# Side-chain preferences of a nanobody modeled against a YPDG domain-containing protein

The target was a YPDG domain-containing protein from Corynebacterium.

Target sequence: AAQNDEFEPEYGDGNGKPGEDVTVPAPTFKDKDGKETKAPEGTKFTPGEGAPEGVKVDKTTGEITVPVPEGAKPGDKITVPVDVTYPDGTKDTVDVTVTV

Starting nanobody, numbered sequentially: QVQLVESGGGLVQAGGSLRLSCAASGFTDGDYALAWFRRAPGKEREFVAAIYWSSGRTYYADSVKGRFTISRDHAKNTVSLQMNSLRPEDTAVYYCAALNVYYGSVLRLESYDYWGQGTRVTVSA

Co-folded model of the target and the binder:
Amino acid sequence: AAQNDEFEPEYGDGNGKPGEDVTVPAPTFKDKDGKETKAPEGTKFTPGEGAPEGVKVDKTTGEITVPVPEGAKPGDKITVPVDVTYPDGTKDTVDVTVTV
Amino acid sequence: QVQLVESGGGLVQAGGSLRLSCAASGFTDGDYALAWFRRAPGKEREFVAAIYWSSGRTYYADSVKGRFTISRDHAKNTVSLQMNSLRPEDTAVYYCAALNVYYGSVLRLESYDYWGQGTRVTVSA
Repeated sequence: AAQNDEFEPEYGDGNGKPGEDVTVPAPTFKDKDGKETKAPEGTKFTPGEGAPEGVKVDKTTGEITVPVPEGAKPGDKITVPVDVTYPDGTKDTVDVTVTV
Repeated sequence: QVQLVESGGGLVQAGGSLRLSCAASGFTDGDYALAWFRRAPGKEREFVAAIYWSSGRTYYADSVKGRFTISRDHAKNTVSLQMNSLRPEDTAVYYCAALNVYYGSVLRLESYDYWGQGTRVTVSA
């Protein structure tokens, strides 16, 4: 079976203040049964196509850094697509939200 | 306040060309992207093309690559969509939209906070 069907990445939400960089921790993974598991060795993480400016994703861990604009207001949301590419070449895309 | 006004819609024969224009005003601090989305009868809005205002970087939906060209004109504060080789399935209301590039994905409908009223394009067989 394709690895993107065998593994489900899960990110938590981020919160931050205007003008700071928010770190969203590396994702956890679930198997088909909903049990926590580890990603296959060689899994890579990249920002999804068209992701917000200044977003960085650690290729190996999946940790995300999101700059919050100086002009952001309480309640604003920044939505970051993250591509998770498995060793078999299959892919998951996960949306991660940072709230100001 | 950001305001977006589309123009250039109309009726055209299949295989023909049409150029849409979006006049943009009221931008605040920060960088932004302008995009075209379209809504065909009975369907939801879908992404067509986007351009980053400052850099000129572009994105296109697969269905329009090679046929449509998005461009911007800093002097006129406009974004244009040149639509060539039009097909009946391109029939839709076309919307101009704007996004602060630090807040969301240029490719995602829900990331866009500012919308024009739309201009109708009909492509006849």

All structures were modeled, so every effect on binding is a prediction rather than a measurement.

## 1. Positions 101 and 103

Leucine in place of the nanobody's Val101, with arginine in place of Tyr103, was predicted to be damaging. Both original CDR3 residues had formed backbone hydrogen bonds, to target Glu53 and Thr79 respectively, and Tyr103 had rested against target Pro69, Asp76 and Ile78. No reliable complex emerged, and neither edit could be blamed alone.

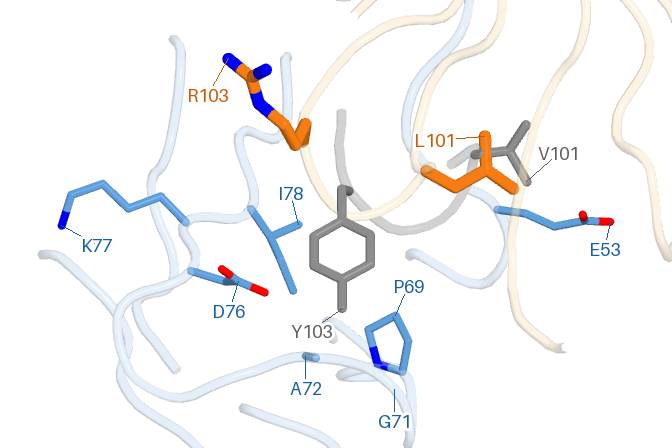
Arginine in place of Tyr103 and leucine in place of Val101 (old side chains gray, new orange), near target Glu53, Pro69 and Ile78 (blue). In every panel, a dashed line is a polar contact in that particular model; only those that persist from model to model count as bonds in the text.

## 2. Positions 30 and 103

Aspartate in place of Gly30 and leucine in place of Tyr103 were together computed to be unfavorable. The binding geometry became uncertain. Since Gly30 in CDR1 had made no consistent target contact, losing the aromatic ring seemed the likelier cause.

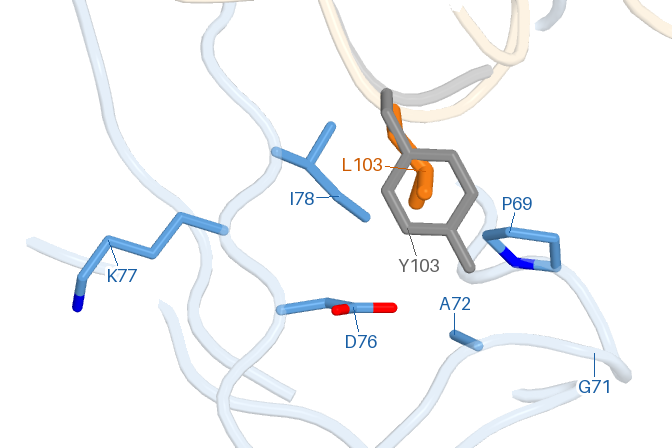
Leucine in place of Tyr103, near target Pro69, Asp76 and Ile78.

## 3. Position 52

Arginine in place of Tyr52 was predicted to be advantageous. This CDR2 tyrosine had only grazed target Gly50 and Glu53. Arginine formed a salt bridge with Glu53 and hydrogen bonds to the target backbone at Gly50 and Ala51, suggesting that a long, positively charged donor suited this acidic loop. The design became the parent sequence.

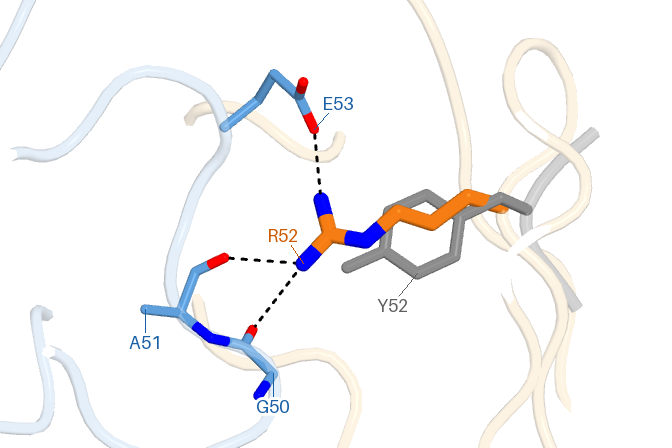
Arginine in place of Tyr52, beside target Gly50, Ala51 and Glu53.

## 4. Position 103

With lysine in place of Tyr103, the nanobody was predicted to bind far more weakly than the parent sequence. It could not be placed reliably. A flexible, charged chain was probably a poor substitute for a ring against the target's nonpolar Pro69 and Ile78.

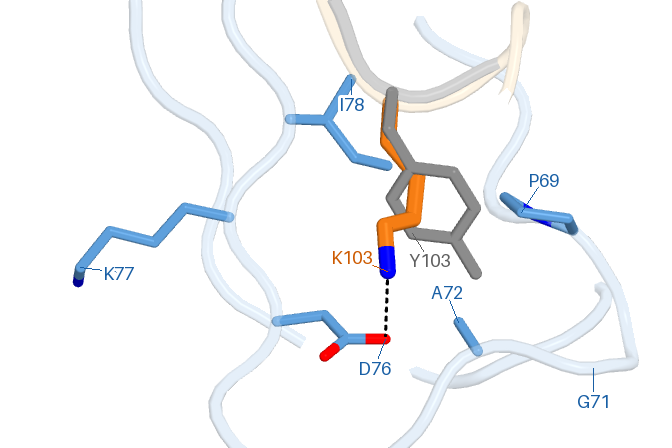
Lysine in place of Tyr103, near target Pro69, Asp76 and Ile78.

## 5. Position 106

The predicted effect of leucine in place of Val106 was negative. Leucine kept the backbone hydrogen bond with target Gly50 and added packing there, but the binder's Arg52 lost its hydrogen bond to that glycine. The larger side chain may have disturbed the arginine's fit.

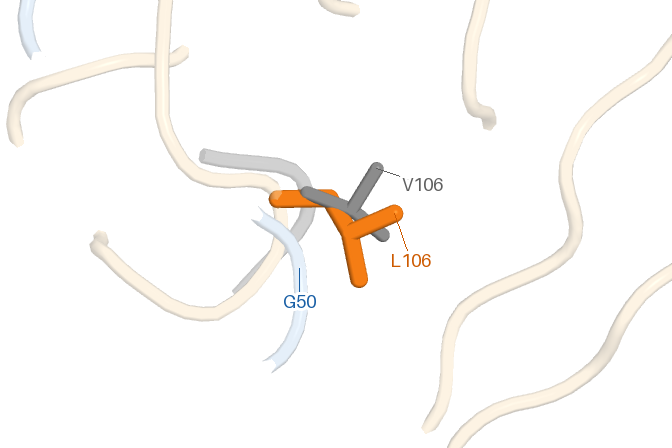
Leucine in place of Val106, beside target Gly50.

## 6. Positions 59 and 104

Arginine in place of Tyr59, combined with tryptophan in place of Gly104, was computed to be strongly unfavorable. Tyr59 in CDR2 had lain against target Glu49 and Gly50, while Gly104 had skimmed target Gly50, Ala51, Pro52 and Thr79. Tryptophan may have lacked room, but the paired edits and an uncertain complex left the cause open.

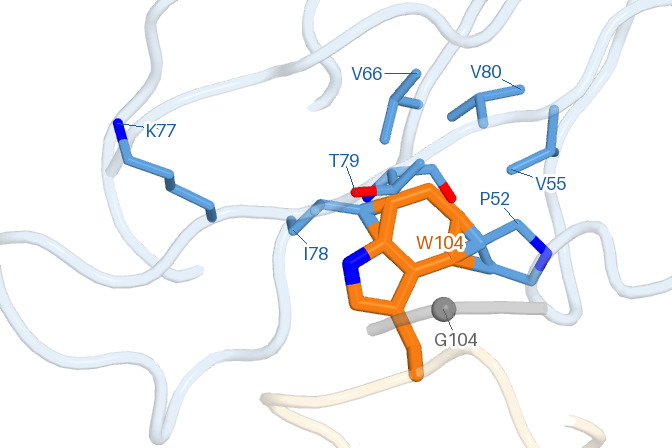
Tryptophan in place of Gly104, among target Pro52, Ile78 and Thr79.

## 7. Position 101

Alanine in place of Val101 was predicted to be tolerated, with essentially no change. Packing against target Glu53 disappeared, but the backbone hydrogen bond survived, and the binder's Tyr103 gained a hydrogen bond to target Asp76. The backbone apparently mattered more than the side chain here. The parent sequence kept valine.

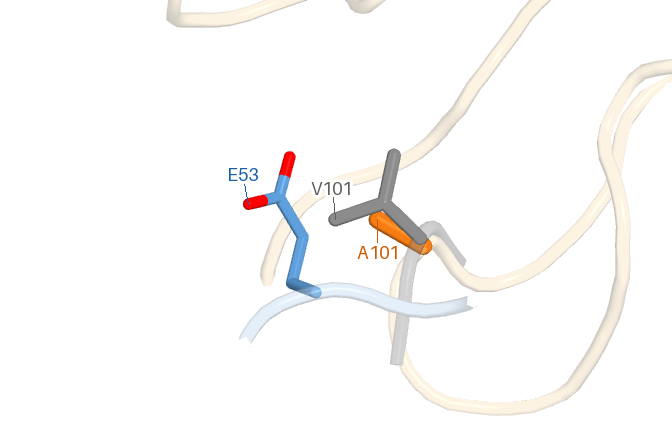
Alanine in place of Val101, beside target Glu53.

## 8. Position 103

Serine in place of Tyr103 was far inferior by the score, and gave no dependable binding arrangement. Although serine retained a hydroxyl, it was presumably too short to cover target Pro69, Asp76 and Ile78 as tyrosine had.

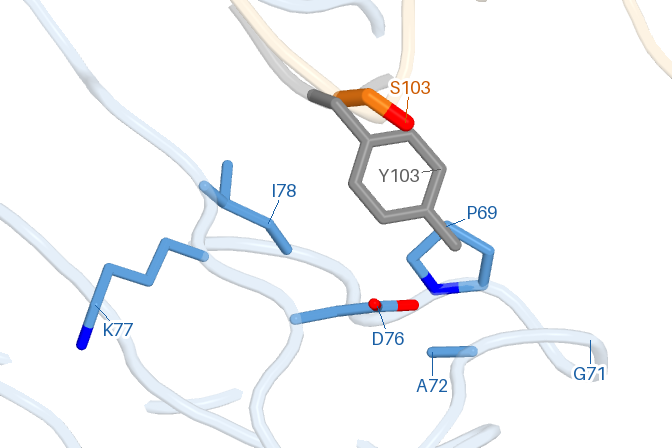
Serine in place of Tyr103, overlaid on the parent's pose near target Pro69, Asp76 and Ile78.

## 9. Positions 102 and 103

Valine in place of Tyr102 and phenylalanine in place of Tyr103 had a strongly negative predicted effect. Tyr102 had leaned on target Glu53 and Pro69, and the new contacts could not be established. Losing its ring, the hydroxyl of Tyr103, or both could have been responsible.

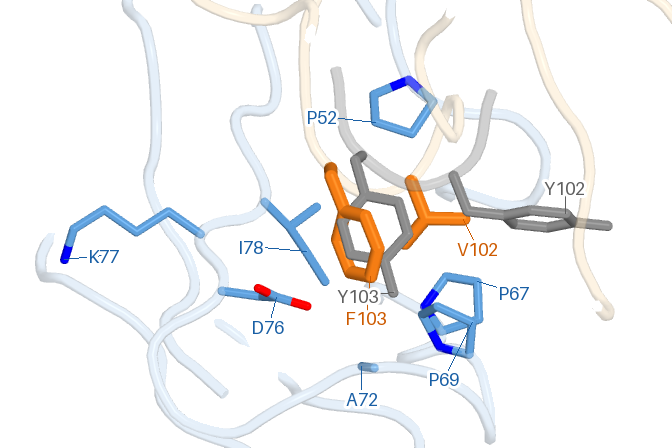
Valine in place of Tyr102 and phenylalanine in place of Tyr103, near target Pro52, Pro69 and Asp76.

## 10. Positions 103 and 104

Leucine in place of both Tyr103 and Gly104 was predicted to be severely damaging. The edits removed a ring and added bulk where CDR3 had paired with the target strand at Thr79. Either might have prevented close approach, though the model was too uncertain to show this.

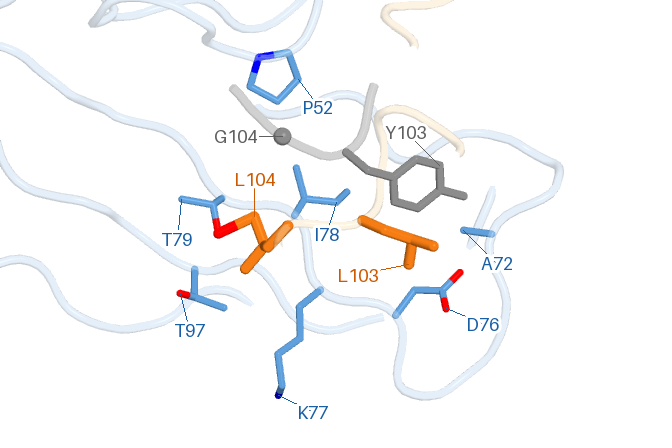
Leucine in place of Tyr103 and Gly104, near target Pro52, Ile78 and Thr79.

## 11. Position 107

A design with tyrosine in place of Leu107 was predicted to bind much more weakly. Leucine had sat against target Glu49, whereas the variant found no convincing placement. The rigid aromatic ring may have been too large for this position.

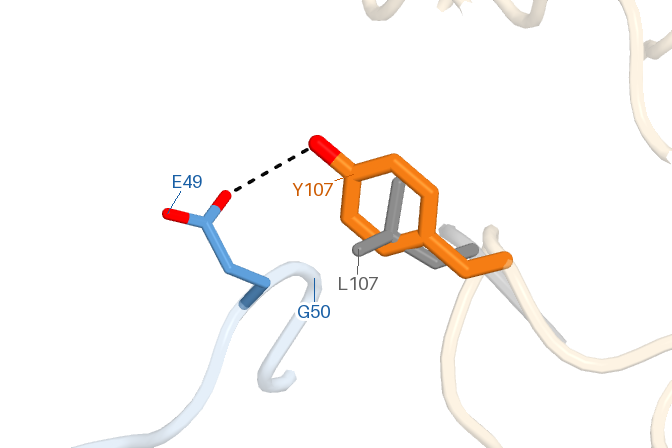
Tyrosine in place of Leu107, beside target Glu49 and Gly50.

## 12. Position 104

Isoleucine in place of Gly104 was computed to be highly unfavorable, leaving the complex poorly defined. Bulk here was thus enough to harm the prediction without a second edit. Glycine's light contacts probably reflected a narrow gap between binder and target.

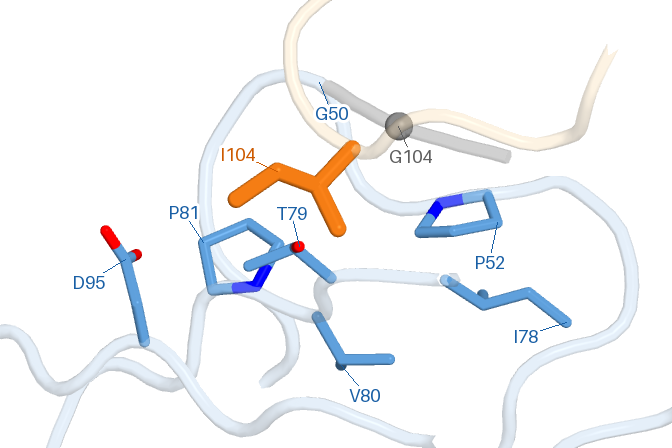
Isoleucine in place of Gly104, among target Gly50, Pro52 and Thr79.

## 13. Positions 101 and 103

Alanine in place of Val101, with leucine in place of Tyr103, was inferior by the score. Alanine preserved the contacts with target Glu53. Leucine still met target Pro69 and Ile78 but lost the Asp76 contact and the backbone bond to Thr79. Elsewhere, the binder's Ser105 lost its hydrogen bond to target Glu49, while its Val106 gained packing against target Gly50. Because alanine alone had been tolerated, leucine was the probable cause.

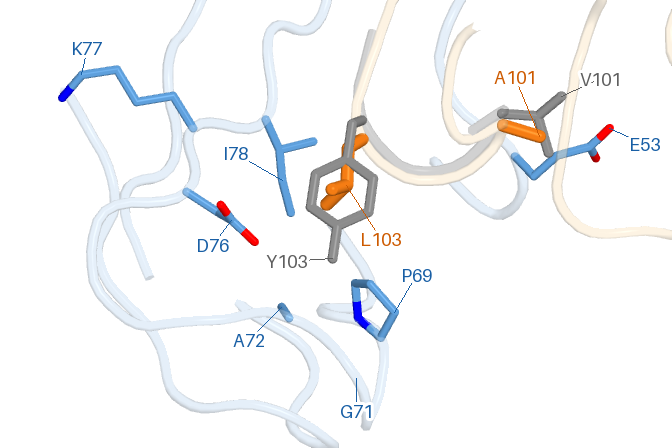
Alanine in place of Val101 and leucine in place of Tyr103, near target Glu53, Pro69 and Ile78.

## 14. Positions 103 and 105

The predicted effect of leucine in place of Tyr103 plus aspartate in place of Ser105 was sharply negative. Ser105 had touched target Pro81 and hydrogen-bonded to the backbone of target Glu49. No trustworthy structure resulted, but a negative charge near that glutamate plausibly compounded the loss of tyrosine.

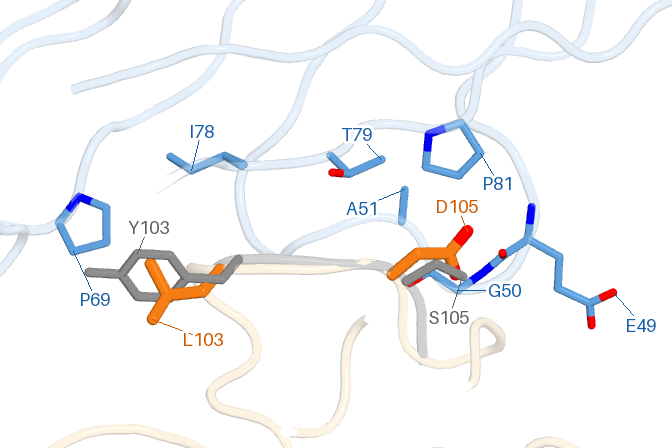
Leucine in place of Tyr103 and aspartate in place of Ser105, overlaid on the parent's pose near target Glu49, Ile78 and Pro81.

## 15. Position 107

Lysine in place of Leu107 was predicted to be damaging. Yet it kept the packing against target Glu49 and added a salt bridge, while the binder's Tyr103 and Val106 gained contacts with target Asp76 and Gly50. These contacts did not explain the result; the cost of stripping water from charged groups may have contributed.

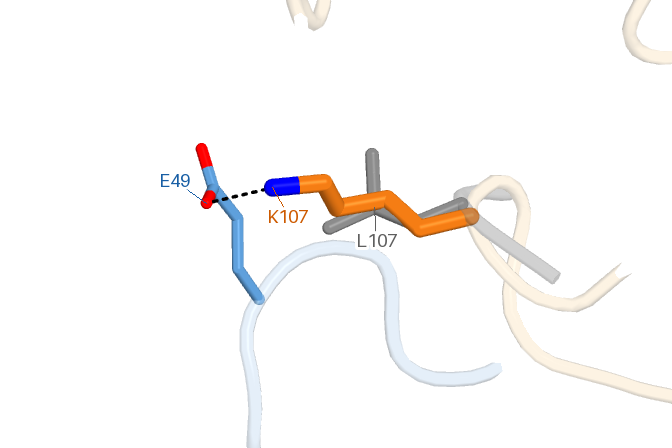
Lysine in place of Leu107, beside target Glu49.

## 16. Position 107

With isoleucine in place of Leu107, the design was predicted to bind more tightly, and it became the parent sequence. Contact with target Glu49 persisted, and the binder's Tyr103 gained a hydrogen bond to target Asp76. That bond had also appeared in designs 7 and 15 without improvement, so isoleucine's branching near the backbone may have mattered more.

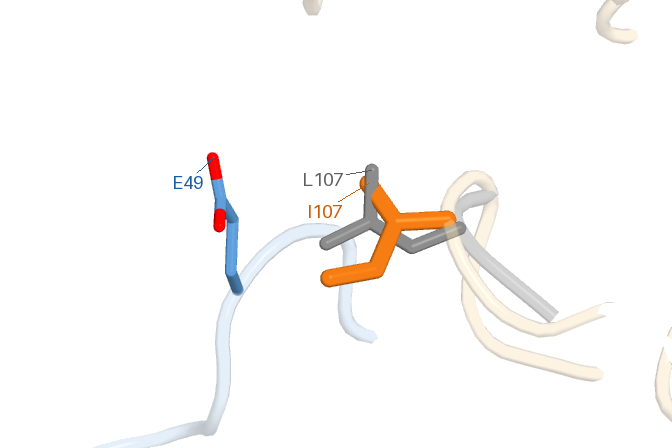
Isoleucine in place of Leu107, beside target Glu49.

## 17. Positions 104 and 107

Alanine in place of Gly104, together with valine in place of Ile107, was superior by the score. Alanine lightly brushed target Gly50, Pro52 and Thr79, and valine stayed against target Glu49. A methyl group apparently fitted where larger groups had not, but the nearly unchanged contacts did not reveal which edit helped. Both entered the parent sequence.

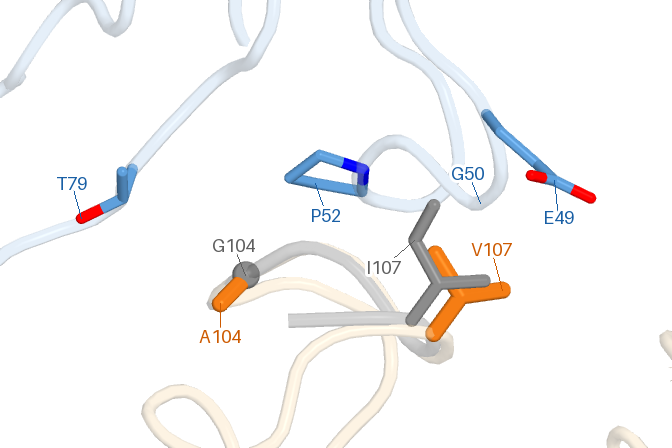
Alanine in place of Gly104 and valine in place of Ile107, near target Glu49, Pro52 and Thr79.

## 18. Position 103

In this parent sequence, serine in place of Tyr103 was computed to be very unfavorable. Serine kept the backbone bond with target Thr79 but lost the hydrogen bond to target Asp76 and all the ring's packing. Added contact between the binder's Arg52 and target Glu53 did not compensate, and backbone pairing alone appeared insufficient.

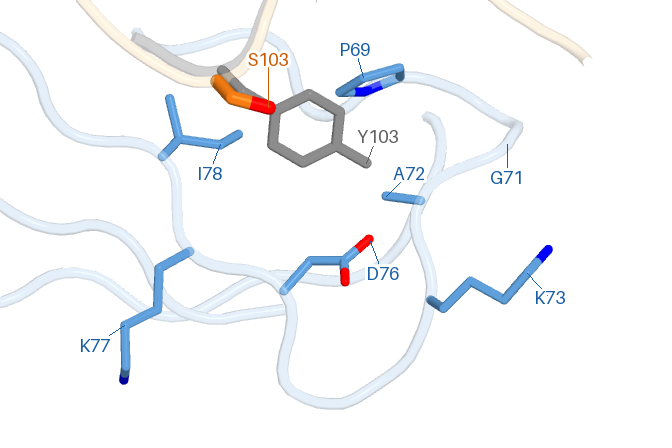
Serine in place of Tyr103, near target Pro69, Asp76 and Ile78.

## The resulting interface

Design 17 was the best overall and was predicted to bind far more tightly than the starting nanobody, with a confidently modeled interface. It carried arginine in place of Tyr52, alanine in place of Gly104 and valine in place of Leu107.

Final sequence: QVQLVESGGGLVQAGGSLRLSCAASGFTDGDYALAWFRRAPGKEREFVAAIRWSSGRTYYADSVKGRFTISRDHAKNTVSLQMNSLRPEDTAVYYCAALNVYYASVVRLESYDYWGQGTRVTVSA

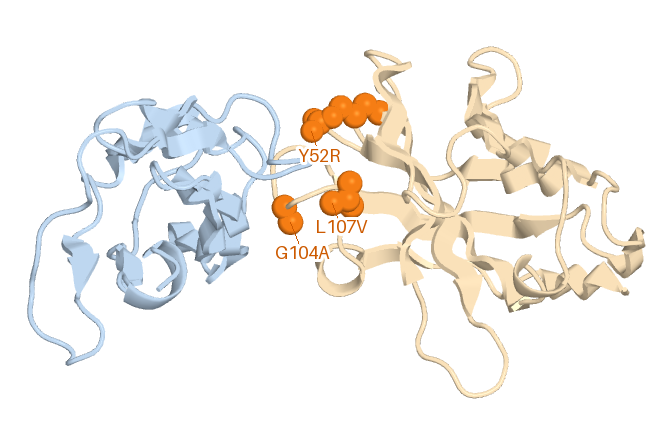
The final complex, with the target pale blue, the binder pale orange and side chains differing from the start as orange spheres.

The predictions favored a CDR3 that paired its backbone with target Glu53, Thr79 and Gly50 through positions 101, 103 and 106. Tyr103 was central, offering a ring to target Pro69 and Ile78 and a hydrogen bond to target Asp76. Also favored were arginine at binder position 52, facing the acidic loop, valine or alanine at 101, glycine or alanine at 104, valine at 106, and isoleucine or valine at 107.

The binder's Tyr59 and Tyr102 supplied aromatic packing and Ser105 a hydrogen bond, though none was edited alone; the salt bridge from its Arg108 to target Asp95 went untested. The predictions argued against replacing Tyr103, placing a bulky residue at 104, extending 106 to leucine, or putting tyrosine or lysine at 107.